The target is ribulose-phosphate 3-epimerase: MYLIAPSILSADFARLGEEVTRVLASGADWIHFDVMDNHFVPNLTIGPAVAAALKPYLGRPQGGRALLDVHLMVQPVDALVEAFAAAGADLISFHPEASLHVDRTLQLIRTAGCKTGLAFNPATPLEVLEYVIDKVDLVLVMSVNPGFGGQSFLDAALLKLERARRLIDASGRDIRLEVDGGIKIGNIQRAAAAARPRPPPRARRTQGQPPRRAPRRPESRPLTVRTP

The starting binder is a nanobody, numbered sequentially along its chain: EVQLLESGGGEVQPGGSLRLSCAASGFTFSDYKMSWYRQAPGKQREWVSTIIAFGGTAYAESVKGRFTISRDNAKNTLYLQMSSLRAEDTAVYYCATEIVKDSWEYDDDEGTYWGQGTLVTVKP

Structure prediction before any mutation:
Amino acid sequence: MYLIAPSILSADFARLGEEVTRVLASGADWIHFDVMDNHFVPNLTIGPAVAAALKPYLGRPQGGRALLDVHLMVQPVDALVEAFAAAGADLISFHPEASLHVDRTLQLIRTAGCKTGLAFNPATPLEVLEYVIDKVDLVLVMSVNPGFGGQSFLDAALLKLERARRLIDASGRDIRLEVDGGIKIGNIQRAAAAARPRPPPRARRTQGQPPRRAPRRPESRPLTVRTP
Amino acid sequence: EVQLLESGGGEVQPGGSLRLSCAASGFTFSDYKMSWYRQAPGKQREWVSTIIAFGGTAYAESVKGRFTISRDNAKNTLYLQMSSLRAEDTAVYYCATEIVKDSWEYDDDEGTYWGQGTLVTVKP
């Protein structure tokens, strides 16, 4: 019911390539890259040079490669978008509070050849999605405040996941939903249940058989879980 | 149909320079990031450099400061200017693009298109 995106934040940075190879061999779906600047959040992590160094390690044993999922917790955003896109990012997410021009930043990410993401802190409402949802490829719901490890999952995030899912489904677009913070065995099924897609209600004037063909393309794993 | 055709390879003395070109067709070149890769005999293919649509660039550490990637969107052509060449730069050089679509799947054989390569030989 969900994809797994381990963060490199908890890896041994001296052996990062080996760490990435190991988690991919264990079945990780994406590699989550937490970028912090000690300005937008009170911690400093890694830059685009590390992302570029990791490109050779993204291959899977079965073939294909993992998506490089870059989460920018930085201000300003736009210059690092270009740098991370060139360094190999496949998806770049940022916090709406970090950009004075969210629509322009989304367009910059897309034009740089990356999928777009918006990340929402626990208290940040989802309303910015209303006018930019056609430019968003992923919604990231933070279940903890960014910049610190070890925080507990906030149950209010379940309500936000449900609301985000409803907005995504109403858009009719293939927008991914990701959750970050405090996810463990005890709460992961609740998070997956909150994020489960709901078919739009059938209107009478569109009368036809309900789709009875099996799995015609709803993403079979509609939630991505960032893991420590 | 995506087609990428490299040219400009050849033999060069150590410390010399070469300029590789990659002619692209079958897609809107200006919309996509482009990369150079290389493969020395008996080695795995390795990433060399990437340029995004707006001209932002990244380089492998082994070539940084010696190689310059550039693009001419009016000519649908990608370039790699190589200088201060060394014996370890001897390889077949490939032009590549990853065409990002609505898919969230990244296969080695899907979404990445490769040219046939051009050989660069740095003589002792």

Every verdict on binding comes from a predicted interface, so structures and outcomes alike are computed, not measured.

## Step 1: S103D

What does the binder swap S103D do to the bound state? It leaves its predicted stability about the same. This CDR3 position hydrogen-bonds to target K115 through its backbone, which aspartate supplies just as serine does. The starting design remains the reference, meaning the best design so far, on which each step builds.

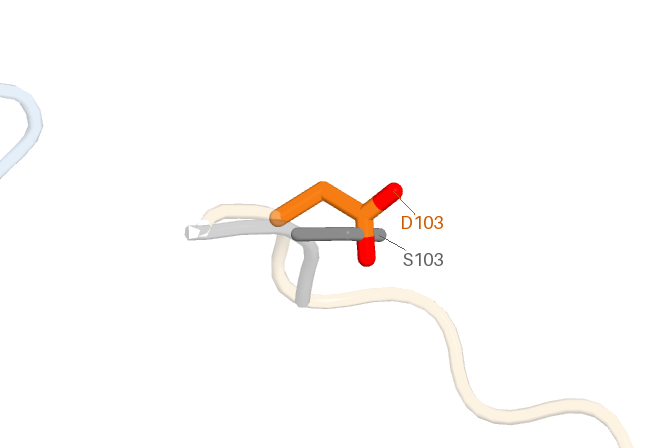
S103D, with the old side chain in gray and the new in orange; target residues are blue in close-ups, but none is near enough to draw here. Here and below, any dashes link polar atoms that lie close in one sampled model; the text follows the consensus of the predictions, so the two can differ.

## Step 2: G56A

How does G56A fare against the reference? It fares far better in the prediction. Glycine at this CDR2 position only grazes target A86, whereas alanine rests against E82 on the same helix. The methyl group probably fills a small gap, and it may also steady the loop. This variant becomes the reference.

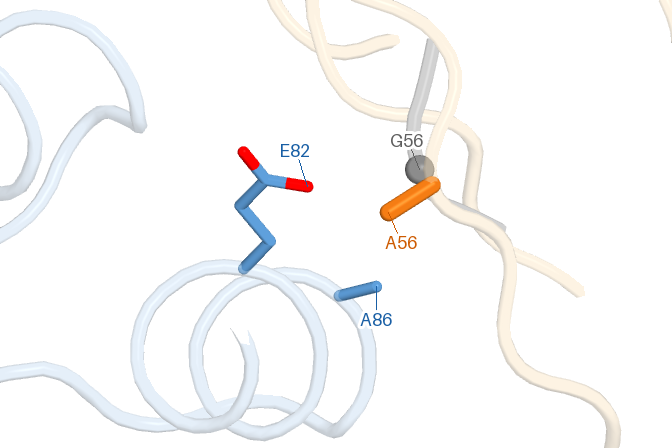
G56A beside target E82 and A86.

## Step 3: K33L

Does K33L help the binder engage the target? No, it is predicted to be highly detrimental. The CDR1 lysine lies lightly against target A85, A89, A112 and G113. With leucine, the binder cannot be placed reliably, so there are no new contacts to interpret. Lysine's reach or charged tip may matter, and K33 stays.

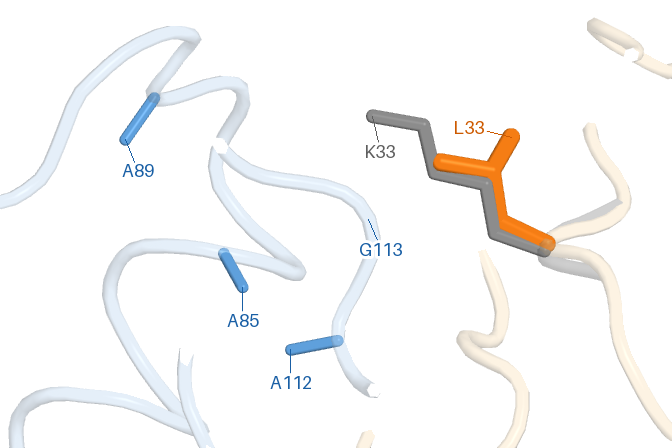
K33L laid onto the earlier design's pose, with target A85, A89, A112 and G113.

## Step 4: W104Y

Where does W104Y rank in predicted binding? Far below the reference. The CDR3 tryptophan nestles among target W30, L67, L91, K115, D137, L138 and R176. Tyrosine keeps part of this packing and hydrogen-bonds to the backbone of target D137 and D174, but it loses L91 and L138, while binder Y106 comes off target K115. The new bonds apparently cannot replace the larger ring's hydrophobic coverage, so W104 is kept.

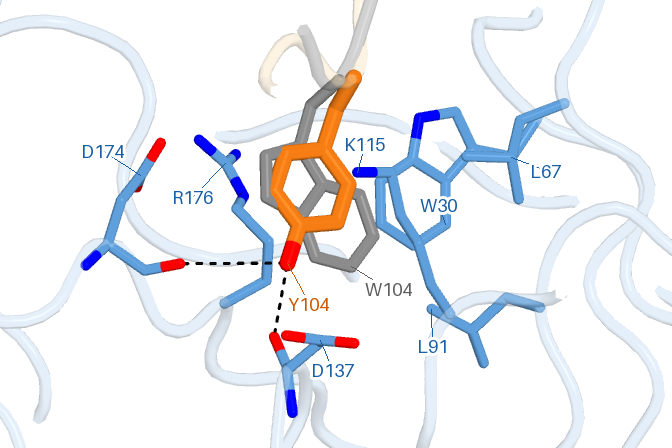
W104Y among target W30, L67, L91, K115, D137, D174 and R176.

## Step 5: A58L

How does A58L affect the bound state? It is predicted to destabilise it severely. The CDR2 alanine fits against A86 and A87 on a target helix, while the leucine variant has no dependable modelled position. A close fit between small side chains likely leaves no room for leucine. The swap is dropped.

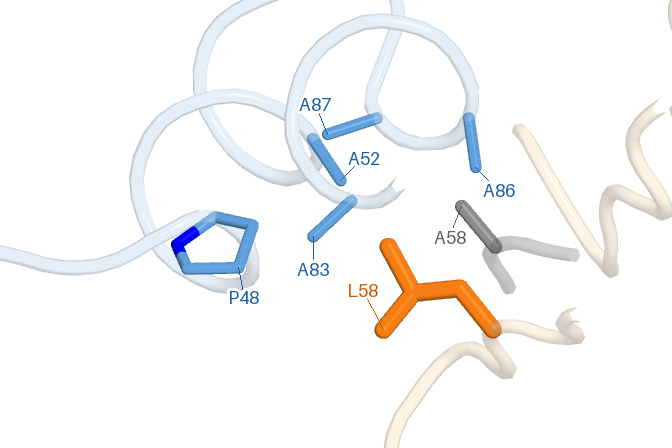
A58L with target P48, A52, A83, A86 and A87.

## Step 6: D107Y

How does D107Y compare with the reference? It is predicted to fare better. The CDR3 aspartate only brushes target G64, whereas tyrosine lies against R60 in the same loop. Nearby, binder W104 gains a backbone hydrogen bond to target W30 and binder E105 meets target L3, although binder Y106 loses its packing with target K115. The benefit could come from the new contacts or from removing the aspartate. This is the new reference.

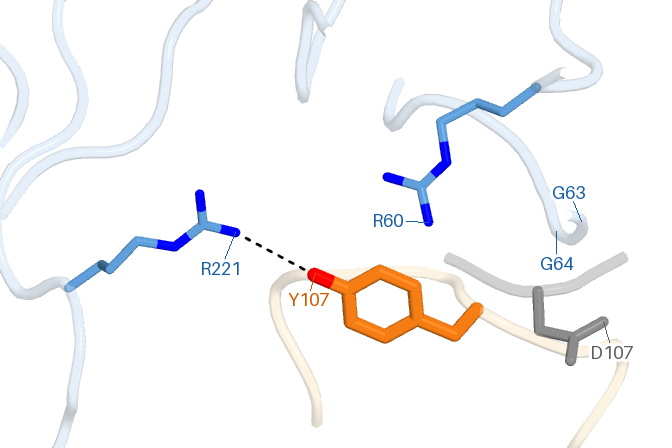
D107Y, with the old binder laid onto the new pose, near target R60, G63, G64 and R221.

## Step 7: A53G+F54T+V100R

Is A53G+F54T+V100R good for engaging the target? Yes, the combination is predicted to be beneficial. In CDR2, position 53 gives up a faint contact with target T111. Position 54 trades phenylalanine's packing against target E82, L108, T111 and A112 for a hydrogen bond from threonine to E82. In CDR3, valine's contact with target G113 gives way to an arginine that just reaches target R213.

Elsewhere, binder K33 settles against target A85 and hydrogen-bonds to the backbone of A89, and binder I52 picks up target A112. A slimmer CDR2 may let these neighbours sit closer, but no single swap can take the credit. All three pass into the reference.

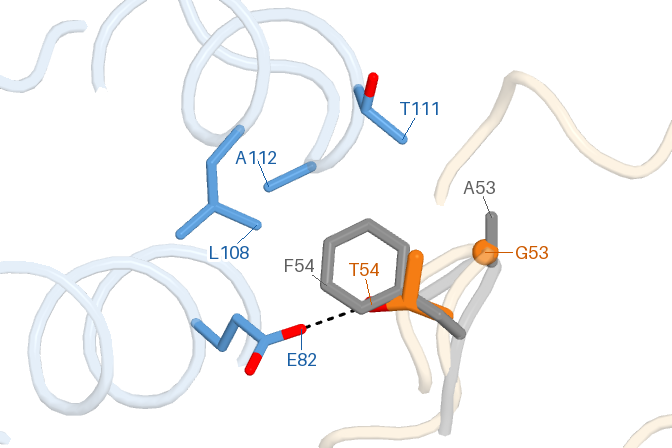
A53G+F54T with target E82, L108, T111 and A112.

## Step 8: E110I

How should E110I be ranked for binding? Below the reference, by prediction. The CDR3 glutamate has no lasting target contact, and isoleucine adds one with target R65. However, the binder shifts. Its D102 and W104 gain hydrogen bonds to target K115 and D174 respectively, but W104 loses its backbone bond to target W30, and binder E105 loses a salt bridge to target R221. The rearrangement seems to cost more than it brings, so E110 stays.

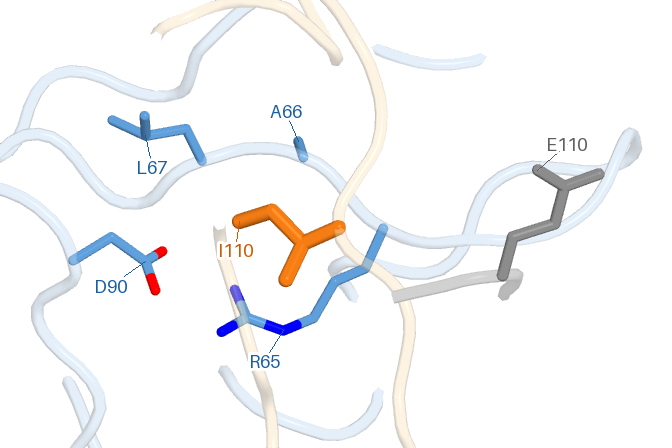
E110I, with the old binder laid onto the new pose, beside target R65, A66, L67 and D90.

## Step 9: D31N

What is the impact of D31N on the bound state? Its computed stability is essentially unaltered. Aspartate at this CDR1 position skims target T111, and asparagine skims G113. With so little contact, the charge seems to matter little, and the reference stands.

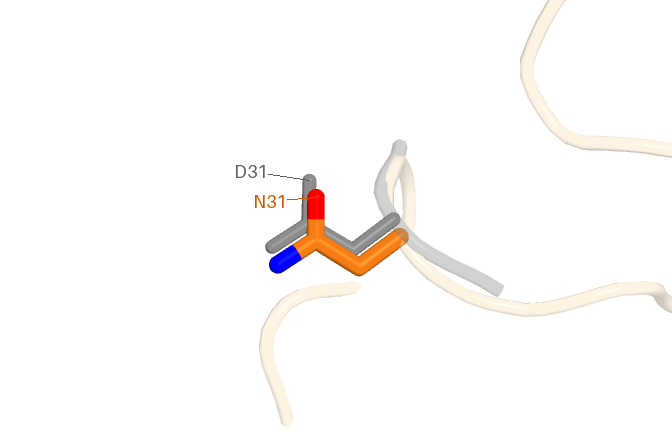
D31N, with no target residue near enough to draw.

## Step 10: Y107F

How does Y107F fare beside the reference? About equally, in the prediction. In the current reference, binder Y107 sits differently than in step 6: it lies against target R65, L67 and D90, with a hydrogen bond between its backbone and that of R65. Phenylalanine preserves all of this, suggesting that the hydroxyl is dispensable. The reference keeps Y107.

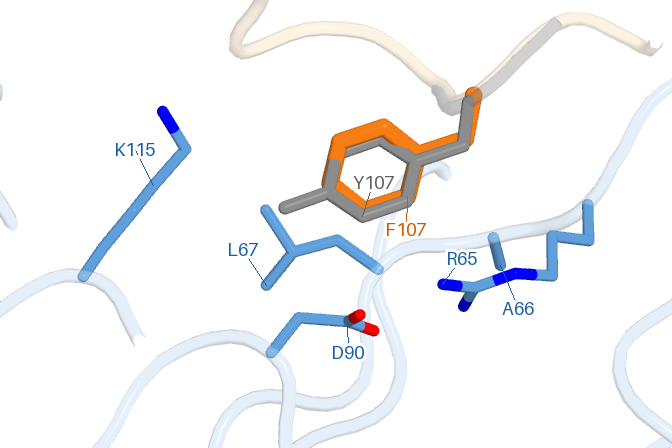
Y107F with target R65, A66, L67, D90 and K115.

## Step 11: D108N

Can D108N be counted as a benefit? No, it is predicted to be inconsequential. Both aspartate and asparagine make only glancing contact with target G64, so neutralising this CDR3 side chain changes little at the interface. The swap is not carried forward.

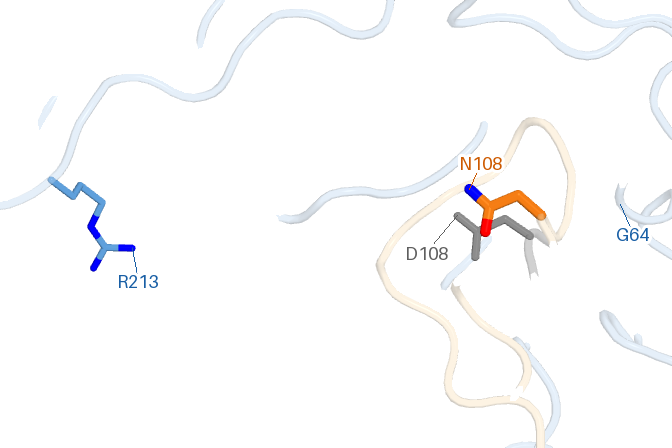
D108N near target G64 and R213.

## Step 12: T57I+W104D+Y107R

Where does T57I+W104D+Y107R stand in modelled binding? Far below the reference. Position 57 in CDR2 only grazes target A86, before and after. Aspartate at 104 gives up tryptophan's broad packing and its backbone bond to target W30, and scarcely reaches R176 and E219. Arginine at 107 leaves the target's R65 patch, forming a salt bridge with D29 and a backbone hydrogen bond to R60, but pressing against the like-charged R221.

The binder moves, and its R100 pairs with target D90 while its Y106 meets target W30. Losing tryptophan is a plausible cause given step 4, though this step cannot separate the swaps. None is kept.

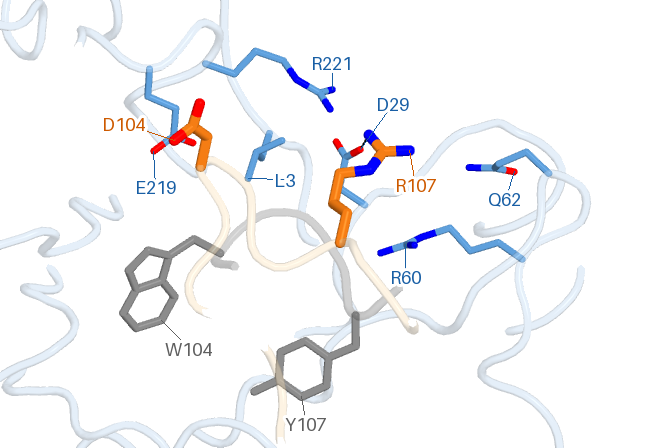
W104D+Y107R, with the old binder laid onto the new pose, among target L3, D29, R60, Q62, E219 and R221.

## Step 13: A58V

What happens to the bound state with A58V? It is strongly destabilised in the prediction. Valine still sits against target A86 and A87. Binder T50 gains a hydrogen bond to target K55, while binder K33 loses its packing with target G113. These modest changes hardly explain so large a drop, but together with A58L the result suggests a tight size limit. Alanine stays.

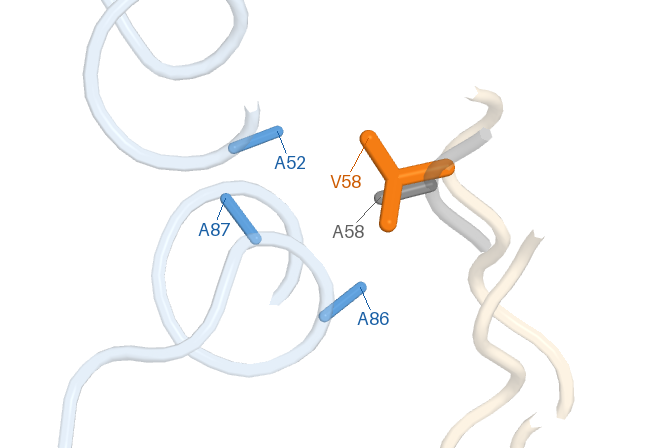
A58V beside target A52, A86 and A87.

## Step 14: Y107Q

How well does Y107Q do against the reference? It is predicted to do about as well. Glutamine gives up the backbone bond and packing around target R65, and only skirts R60, Q62, G63, G64 and R221. Binder D102 also ends up near the like-charged target D174. The contacts do not explain why this is tolerated. Since tyrosine, phenylalanine and glutamine perform alike, step 6 may owe more to losing aspartate than to gaining a ring. The reference is unchanged.

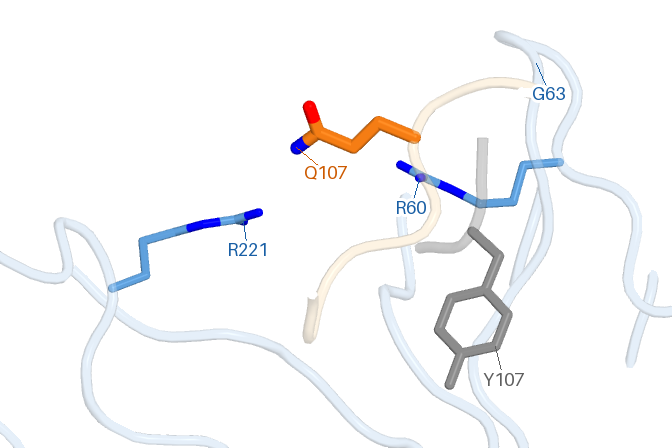
Y107Q, with the old binder laid onto the new pose, near target R60, G63 and R221.

## Step 15: R100E

Does R100E improve engagement of the target? No, it makes no appreciable predicted difference. The CDR3 arginine has only a marginal contact with target R213, and glutamate finds no steady partner. Tolerance of a charge reversal suggests that the gain in step 7 does not depend on a positive charge here. R100 remains.

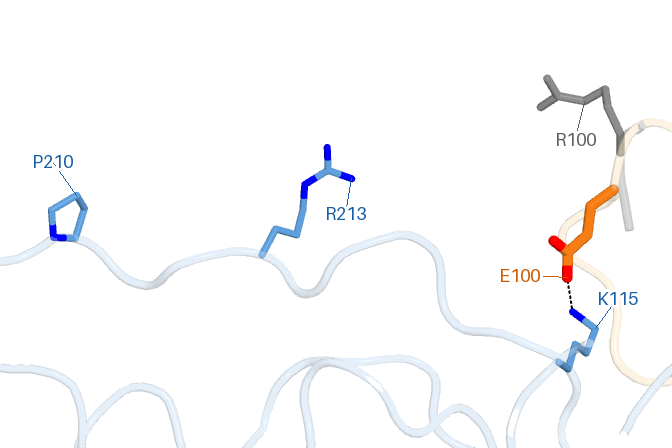
R100E with target K115, P210 and R213.

## Step 16: K33V

How does K33V rank in expected binding? Below the reference. By now, binder K33 hydrogen-bonds to the backbone of target A85 and A89 and lies along A85 and G113. Valine, short and nonpolar, manages only a light touch on target A112. As leucine also does poorly here, the site probably needs a long side chain whose tip can donate hydrogen bonds to backbone carbonyls. Lysine is retained.

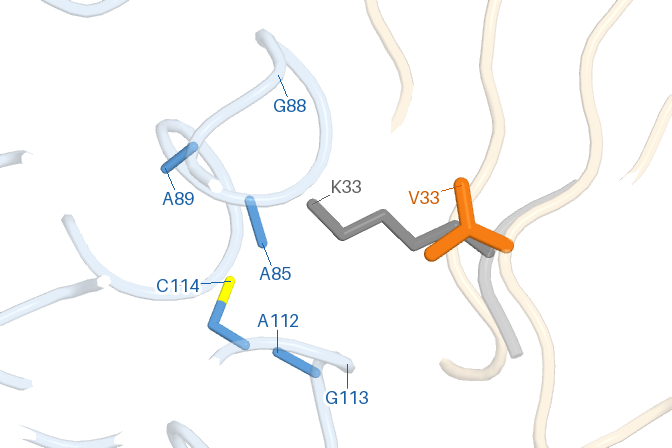
K33V among target A85, G88, A89, A112, G113 and C114.

## Step 17: D109S

How does the bound state respond to D109S? Its predicted stability hardly changes. The CDR3 aspartate just brushes target G64, and serine makes no persistent contact, so there seems to be little to lose. The reference stays as it is.

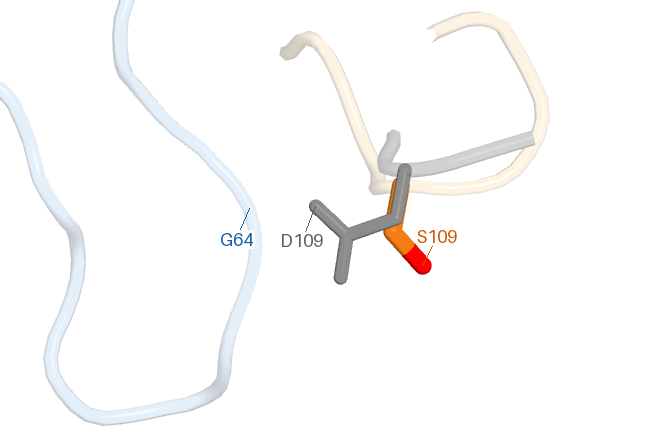
D109S near target G64.

## What this target wants

The best design overall comes from step 7. It carries A53G+F54T+G56A+V100R+D107Y, has a confidently modelled interface and ranks far above the start in predicted binding.

Its sequence is: EVQLLESGGGEVQPGGSLRLSCAASGFTFSDYKMSWYRQAPGKQREWVSTIIGTGATAYAESVKGRFTISRDNAKNTLYLQMSSLRAEDTAVYYCATEIRKDSWEYYDDEGTYWGQGTLVTVKP

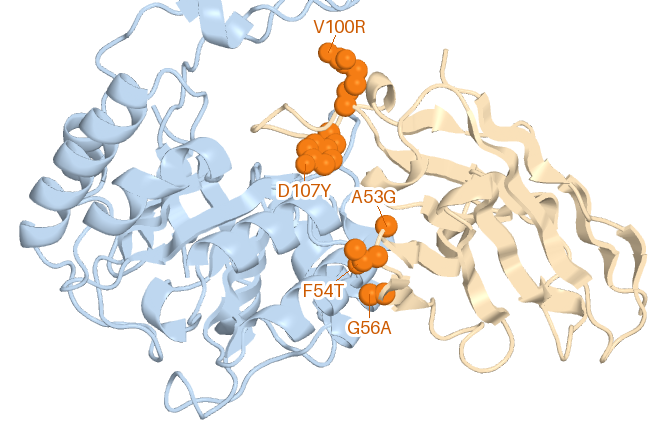
The whole final complex, with the target in pale blue, the binder in pale orange and the side chains that differ from the start as orange spheres.

Against the target helix bearing E82, A85, A86 and A87, the predictions favor a close fit with small binder residues. Alanine far outperforms glycine at 56, and valine or leucine at 58. They also favor lysine at 33, reaching the target backbone at the helix's end. Binder I52, the T54 hydrogen bond to target E82, and framework W47 against target A52 and K55 complete this side, though none is tested alone.

On the target's strands, the predictions favor tryptophan at binder position 104, spread across target W30, K115, L138 and R176. Binder E98 and E105 add modelled salt bridges to target R65 and R221. Binder position 107 accepts tyrosine, phenylalanine or glutamine, with aspartate less favored, while the charge changes at peripheral positions 31, 100, 108 and 109 make little difference.

The predictions argue against enlarging binder A58, shrinking W104, making K33 hydrophobic, or putting isoleucine at 110, where an extra contact comes with a shifted interface.